# Mutating a minibinder against a Peptoniphilus DUF1492 protein

An isoleucine on a target helix, ringed by aromatic and aliphatic side chains of the binder, is the most distinctive residue of this site. The target is a DUF1492 domain-containing protein from Peptoniphilus, and the binder is an 88-residue minibinder that meets it with a β-sheet. All structures and outcomes below are model predictions, and none has been checked by experiment.

Target sequence: MTKKEFREIIYLDHLINSKLRLLDNLKSSRLQVKGMQLKSDVVQVSKQGNKQEDLIIRILDLEKEITKDIDKLIREKKKAKTIIDKLDGPYKVIMSMRYLECMKWEEIAYRLDYSIQAVYKIHGQALKRVE

Starting binder: SPGNLSPEELYRKIEEIASSLSSDSTEEEVREYMSALSKYGYEVKRVLKYEVEGETYFFVFLKSERSTPMAILGAEDGRIREIWLRVN

A model of the two together, with the target as the first chain:
């Protein structure tokens, strides 16, 4: 795996969580629009019906995106795990924390009682061993 | 206070609960079992079940006052063998 492929795992993790938050917001907006249709006069029903359909389409499309991203995340994590499991010592630990647990650099340094510069150095050495 | 397990403690509690789950578990069964985490302040927000390369994965999304953890439970040979935990 390349450095870019490892970073894709972090990107997908954040992207999935962002899309799930957006999905929750869209579902909440759909319920608000439905409530307005029930209280609106007859003249506004067709406008709210079109807005409801637009929200439904966005929700369905977003759900498809999330499913695709989850599939890719799992495939990349499995590949990464196979490679990381061949490492030893601090290389294995740092690569596992970073790419399998998606941990921030500062937290990795804190939990291992390393300087952040030492974490970056060990990470760079680990990448050379797996590329 | 609620939602105050360390990442290591939360991992252990999830691992303990997952020992009763399998690849045949439904999203609702996983949600029900993971609801035991409510005594530590974690609400189960969402459970998603996926098949990837013939293996079952559960995504368990939790919420507390302090964090929104996510756990991935991977099943091999019908039993949960892998747990990946991210704590915000």
């Amino acid at each position: 795996m390349t450095k870019k492929e490892f970073r894709e795992i972090i990107y997908l993790d954040h992207l999935i969580n962002s899309k799930l938050r957006l999905l929750d917001n869209l579902k909440s907006s759909r319920l608000q629009v439905k409530g307005m249709q029930l209280k609106s006069d007859v003249v506004q029903v067709s406008k709210q019906g079109n807005k409801q359909e637009d929200l439904i389409i966005r929700i369905l499309d977003l759900e498809k995106e999330i499913t695709k991203d989850i599939d890719k995340l799992i495939r990349e994590k499995k590949k990464a795990k196979t490679i990381i499991d061949k490492l030893d010592g601090p290389y294995k630990v740092i690569m596992s924390m970073r790419y399998l647990e998606c941990m921030k650099w500062e937290e990795i340094a804190y939990r291992l009682d390393y300087s952040i510069q030492a974490v970056y150095k060990i990470h760079g050495q680990a990448l050379k061993r797996v590329e | 206070s609620p939602g105050n397990l360390s990442p290591e403690e939360l991992y252990r509690k999830i691992e303990e609960i997952a020992s009763s789950l399998s690849s045949d578990s439904t999203e609702e069964e996983v949600r029900e079992y993971m609801s035991a985490l409510s005594k530590y302040g974690y609400e189960v927000k969402r459970v998603l079940k996926y098949e990837v390369e013939g293996e079952t994965y559960f995504f368990v999304f939790l919420k507390s006052e302090r964090s929104t953890p996510m756990a991935i439970l991977g099943a091999e040979d019908g039993r949960i063998r892998e747990i990946w935990l991210r704590v915000n």

The central isoleucine is target I74. Mutations always refer to the binder, and each mutant is made from and compared with the running best.

## 1. Y57W

The Y57W mutant is predicted to bind better and becomes the running best. On strand 2, tyrosine lies against target I74, whereas tryptophan covers both I74 and K78. Binder I72 loses its own contact with I74. The larger ring probably helps by spanning the isoleucine and the aliphatic stem of the lysine.

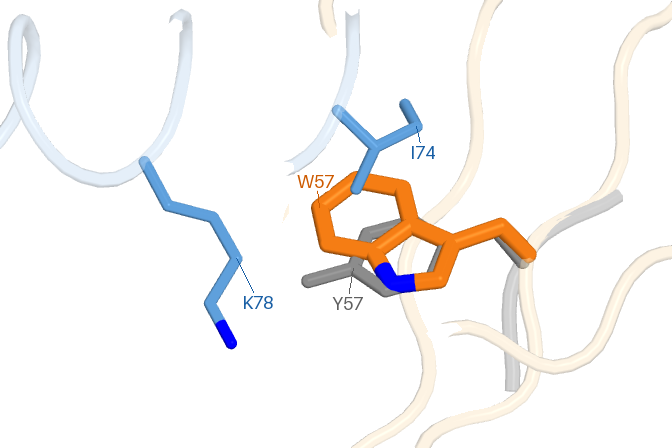
Y57W beside target I74 and K78, with the old side chain in gray, the new one in orange and target residues in blue. Here and below, any dashes link polar atoms that lie close in one sampled model; the text counts only contacts that most of the models share.

## 2. Y11H and R46E

Modelled with the target, the Y11H/R46E mutant appears to be a much weaker binder and is set aside. On strand 1, R46 rests against target L20 and forms a salt bridge with D24, while the glutamate finds no lasting partner. In helix 1, H11 grazes target E101, where tyrosine had no stable contact. Losing the arginine's interactions without replacement is a plausible cause, although this mutant cannot separate the two mutations.

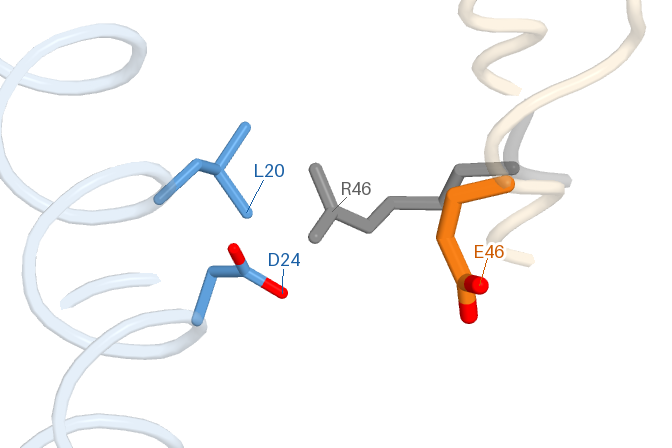
R46E with target L20 and D24.

## 3. P7W

Following P7W, predicted binding is enhanced, and the mutation joins Y57W in the running best. Proline in helix 1 touches only target R111, but tryptophan also reaches E101 and M103. Binder L85 gains a backbone hydrogen bond to E101 as well. An indole suits both methionine and the flat guanidinium of arginine, so it probably anchors this edge of the interface.

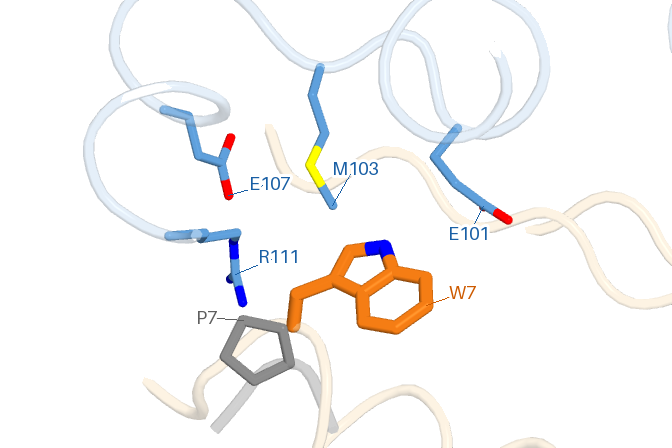
P7W with target E101, M103, E107 and R111.

## 4. Y11H

With Y11H alone, the target is expected to be held about as tightly, so Y11 stays. Neither side chain makes persistent contact from this helix 1 position. This points toward R46E as the source of the loss in mutant 2, though that mutant lacked W7.

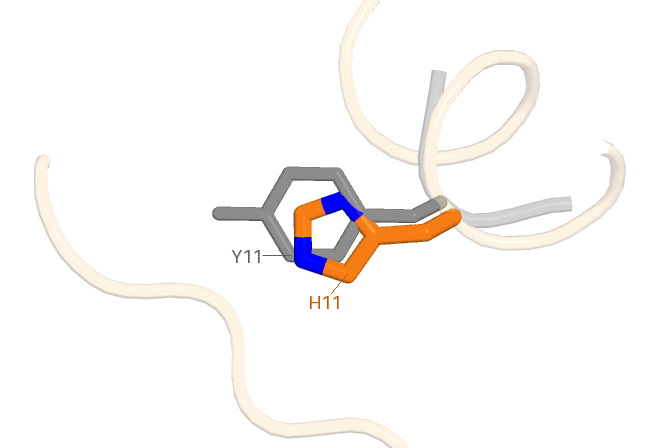
Y11H, with no target residue close enough to draw.

## 5. E82M

The computed verdict on E82M is reduced binding, and it is not kept. Glutamate on strand 4 lies against target K81, a contact that methionine fails to hold. Binder W84 gains contact with target E101, apparently without compensating. A polar side chain may be a better neighbour for this lysine.

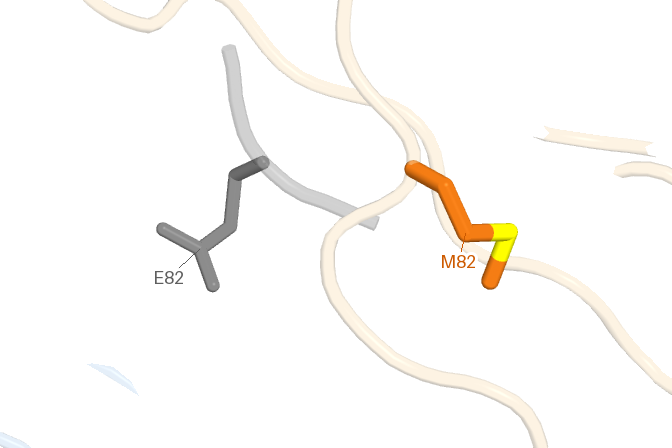
E82M, with the old binder overlaid on the new pose and no target residue near enough to draw.

## 6. S19K

The predicted consequence of S19K is essentially preserved binding, and the running best stands. Neither serine nor lysine engages the target from this part of helix 1, so the added charge has no evident partner.

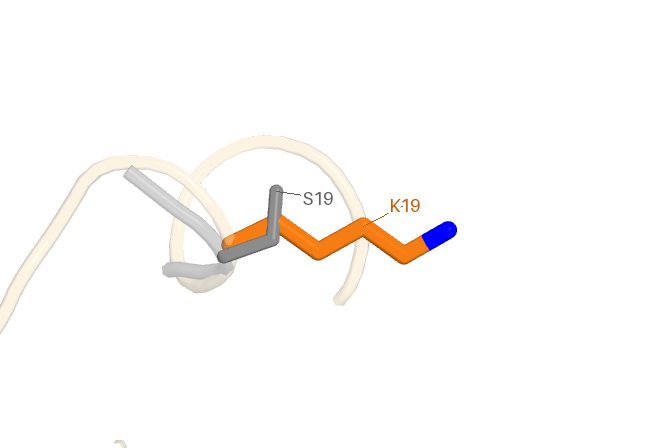
S19K, with no target residue in drawing range.

## 7. L85A

L85A is classed as destabilizing for the modelled complex and is dropped. Both residues make the same backbone hydrogen bond from strand 4 to target E101, so the contacts do not explain the loss. Leucine may support the binder's own fold, since alanine removes hydrophobic volume and is less suited to a strand.

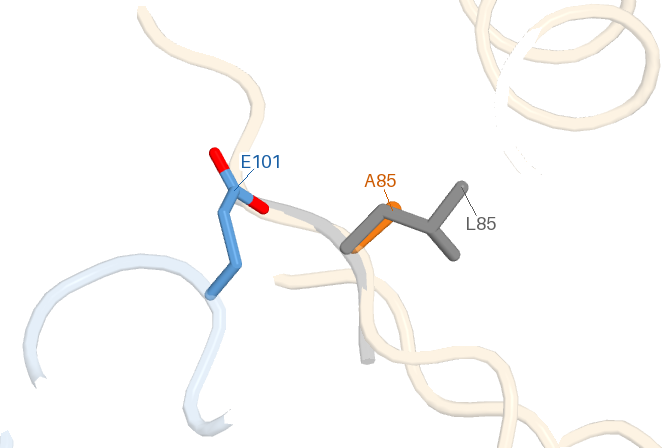
L85A with target E101.

## 8. E55Q

In the model, the E55Q mutant seems no different as a binder, and E55 is retained. Its salt bridge from strand 2 to target K78 becomes a hydrogen bond. A neutral acceptor appears to be an adequate partner for this lysine.

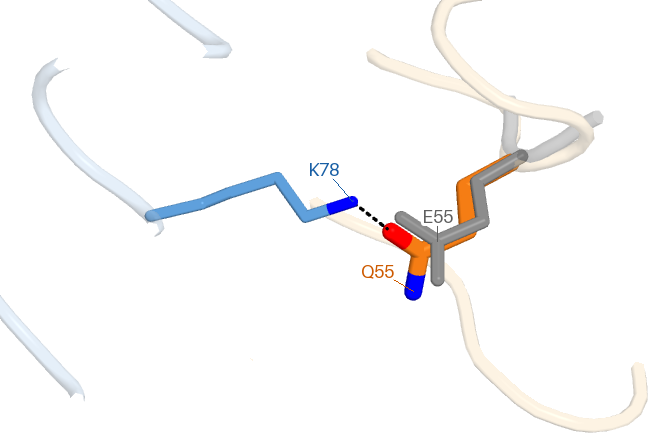
E55Q with target K78.

## 9. E82Q

After E82Q, predicted binding is about the same, leaving the running best in place. Glutamine keeps the contact with target K81 that methionine lost. The negative charge therefore seems dispensable when the side chain remains polar.

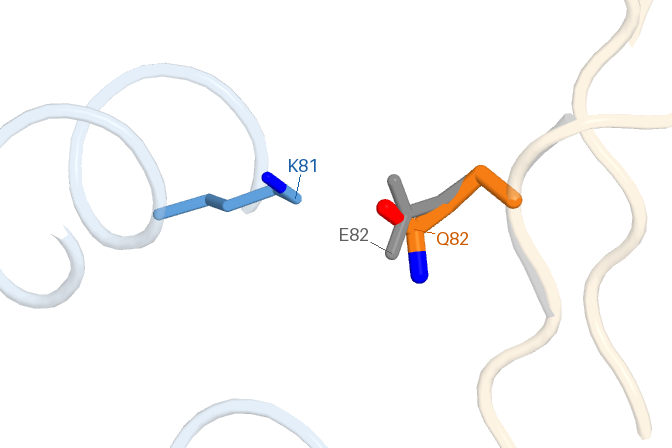
E82Q with target K81.

## 10. E82I

Should E82I be adopted, the target is expected to be held far more weakly, so it is rejected. Contact with target K81 disappears and the binder takes a different pose. Like methionine, isoleucine offers the lysine no polar group, and its branched shape may add to the mismatch.

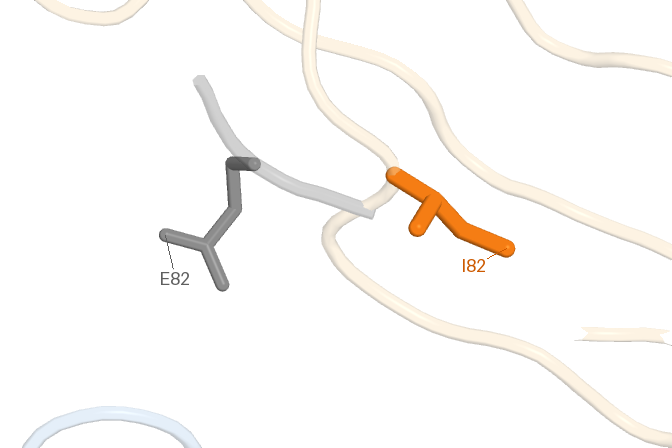
E82I, with the old binder superposed on the new pose and no target residue close enough to show.

## 11. I72M and W84V

The verdict on I72M with W84V is sharply reduced predicted binding, and neither is carried forward. In the running best, I72 on strand 3 meets target K77, while W84 on strand 4 lies among K77, K78, K81 and L100. The mutant cannot be placed reliably, so its contacts are unknown. Valine is probably too small to cover the lysine stems and leucine, but I72M may also contribute.

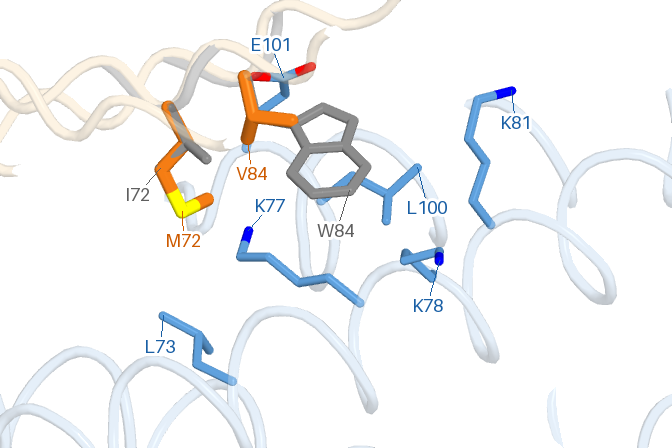
W84V and I72M, overlaid on the earlier pose, with target L73, K77, K78, K81, L100 and E101.

## 12. Y50W

The expected consequence of Y50W is weakened binding, and tyrosine stays. On strand 1, tryptophan keeps the contacts with target T67 and I70 and adds I74, while binder V52 loses D71. These changes do not clearly account for the result, although the indole may be too bulky to sit well here.

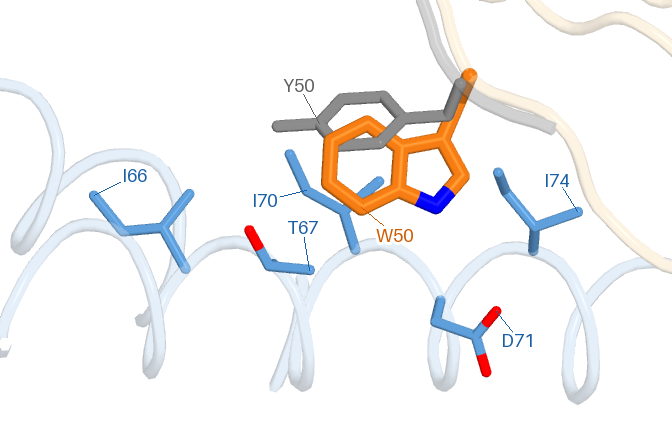
Y50W with target I66, T67, I70, D71 and I74.

## 13. E55Y and W57V

The E55Y/W57V pair is predicted to be strongly destabilizing for binding and is discarded. It removes both the salt bridge to target K78 and the ring covering I74 and K78, and no dependable binding mode emerges. Mutants 1 and 8 make the loss of tryptophan the likelier cause, but neither mutation is tested alone.

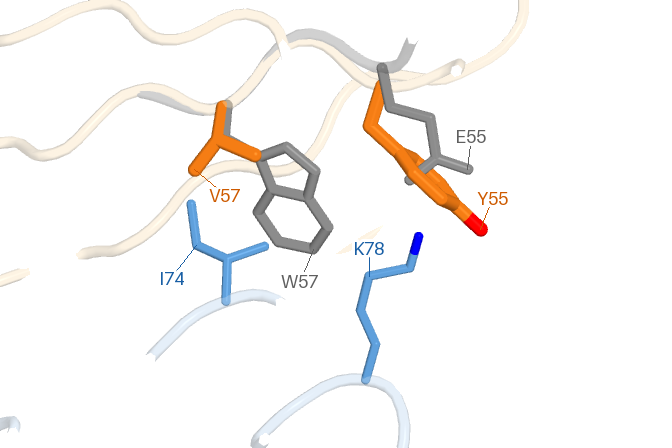
E55Y and W57V, superposed on the earlier pose, with target I74 and K78.

## 14. R86H

The modelled R86H mutant binds about as well as the running best, which is unchanged. Arginine on strand 4 touches target D13 and C102, forming a salt bridge with D13 and a hydrogen bond with N17. Histidine still touches D13 and C102, adds E101, and hydrogen-bonds to D13, K77 and the L100 backbone. One polar network seems to substitute for the other.

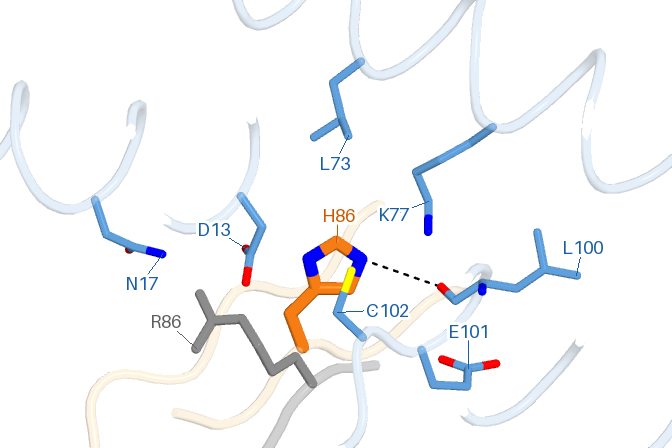
R86H with target D13, N17, L73, K77, L100, E101 and C102.

## 15. E82H

Following E82H, computed binding is largely unaltered, and glutamate remains. Histidine maintains the contact with target K81. Across the mutants at this position, polar residues keep that contact and are tolerated, whereas the nonpolar ones lose it and fare worse.

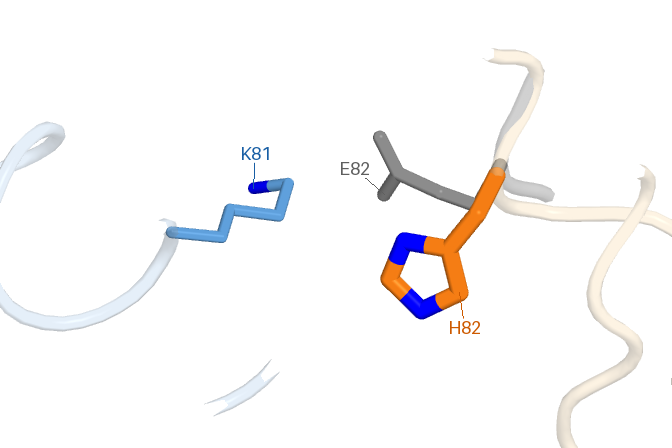
E82H with target K81.

## 16. R46E and Y50F

With R46E and Y50F together, the target is predicted to be held more tightly, and both enter the running best. E46 gives up arginine's salt bridge with target D24, but lies against L20 and L23 and pairs with K27, while binder K45 now meets D24. F50 keeps target T67 and I70 and adds D71 and I74.

Nearby, binder F59 trades target L73 for I16 and L20, V52 loses D71, and E53 no longer rests against R75. Unlike in mutant 2, the glutamate finds a partner, perhaps because the sheet settles differently. Phenylalanine may also suit the isoleucines better than tyrosine does, but neither mutation can be credited alone.

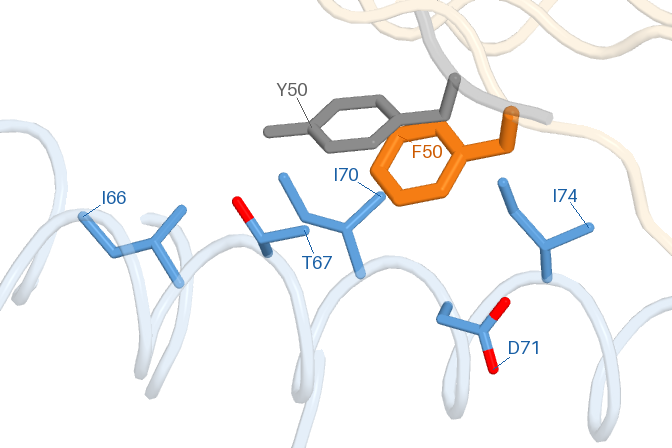
Y50F with target I66, T67, I70, D71 and I74.

## The resulting design

The best design overall is mutant 16, which carries P7W, R46E, Y50F and Y57W. It is predicted to bind far better than the starting binder, with a confidently modelled interface.

Final binder: SPGNLSWEELYRKIEEIASSLSSDSTEEEVREYMSALSKYGYEVKEVLKFEVEGETWFFVFLKSERSTPMAILGAEDGRIREIWLRVN

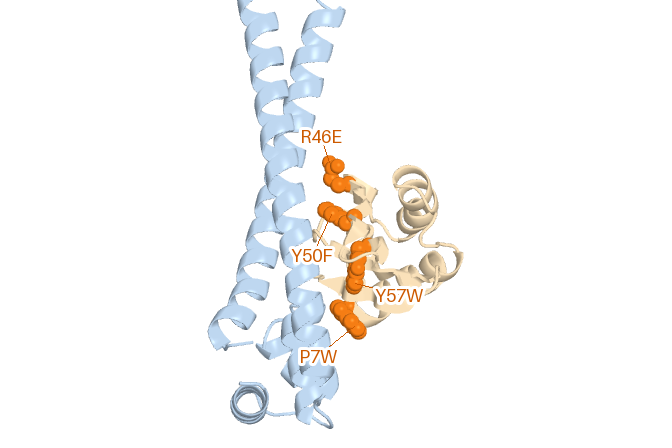
The final complex, with the target in pale blue, the binder in pale orange and side chains that differ from the start as orange spheres.

## What the target wants from a binder

The predictions favor hydrophobic coverage of target I70, I74 and L20, supplied by binder F50, V52, W57, F59, F61 and I72. Tryptophan is favored at position 57, over target I74 and K78, and at position 7, against M103 and R111. W84, among the target lysines and L100, and L85 also appear worth keeping.

Around this core, the models favor polar partners. Binder position 55 accepts glutamate or glutamine opposite target K78, position 82 accepts glutamate, glutamine or histidine beside K81, and position 86 accepts arginine or histidine near D13. Glutamate at position 46 is favored only in the design with F50, where it pairs with target K27 and binder K45 takes over D24. The substitutions tried at positions 11 and 19 make little difference on their own.

The predictions argue against nonpolar residues at position 82, tryptophan at 50 and alanine at 85. They also caution against shrinking W57 or W84, although that evidence comes only from paired mutations.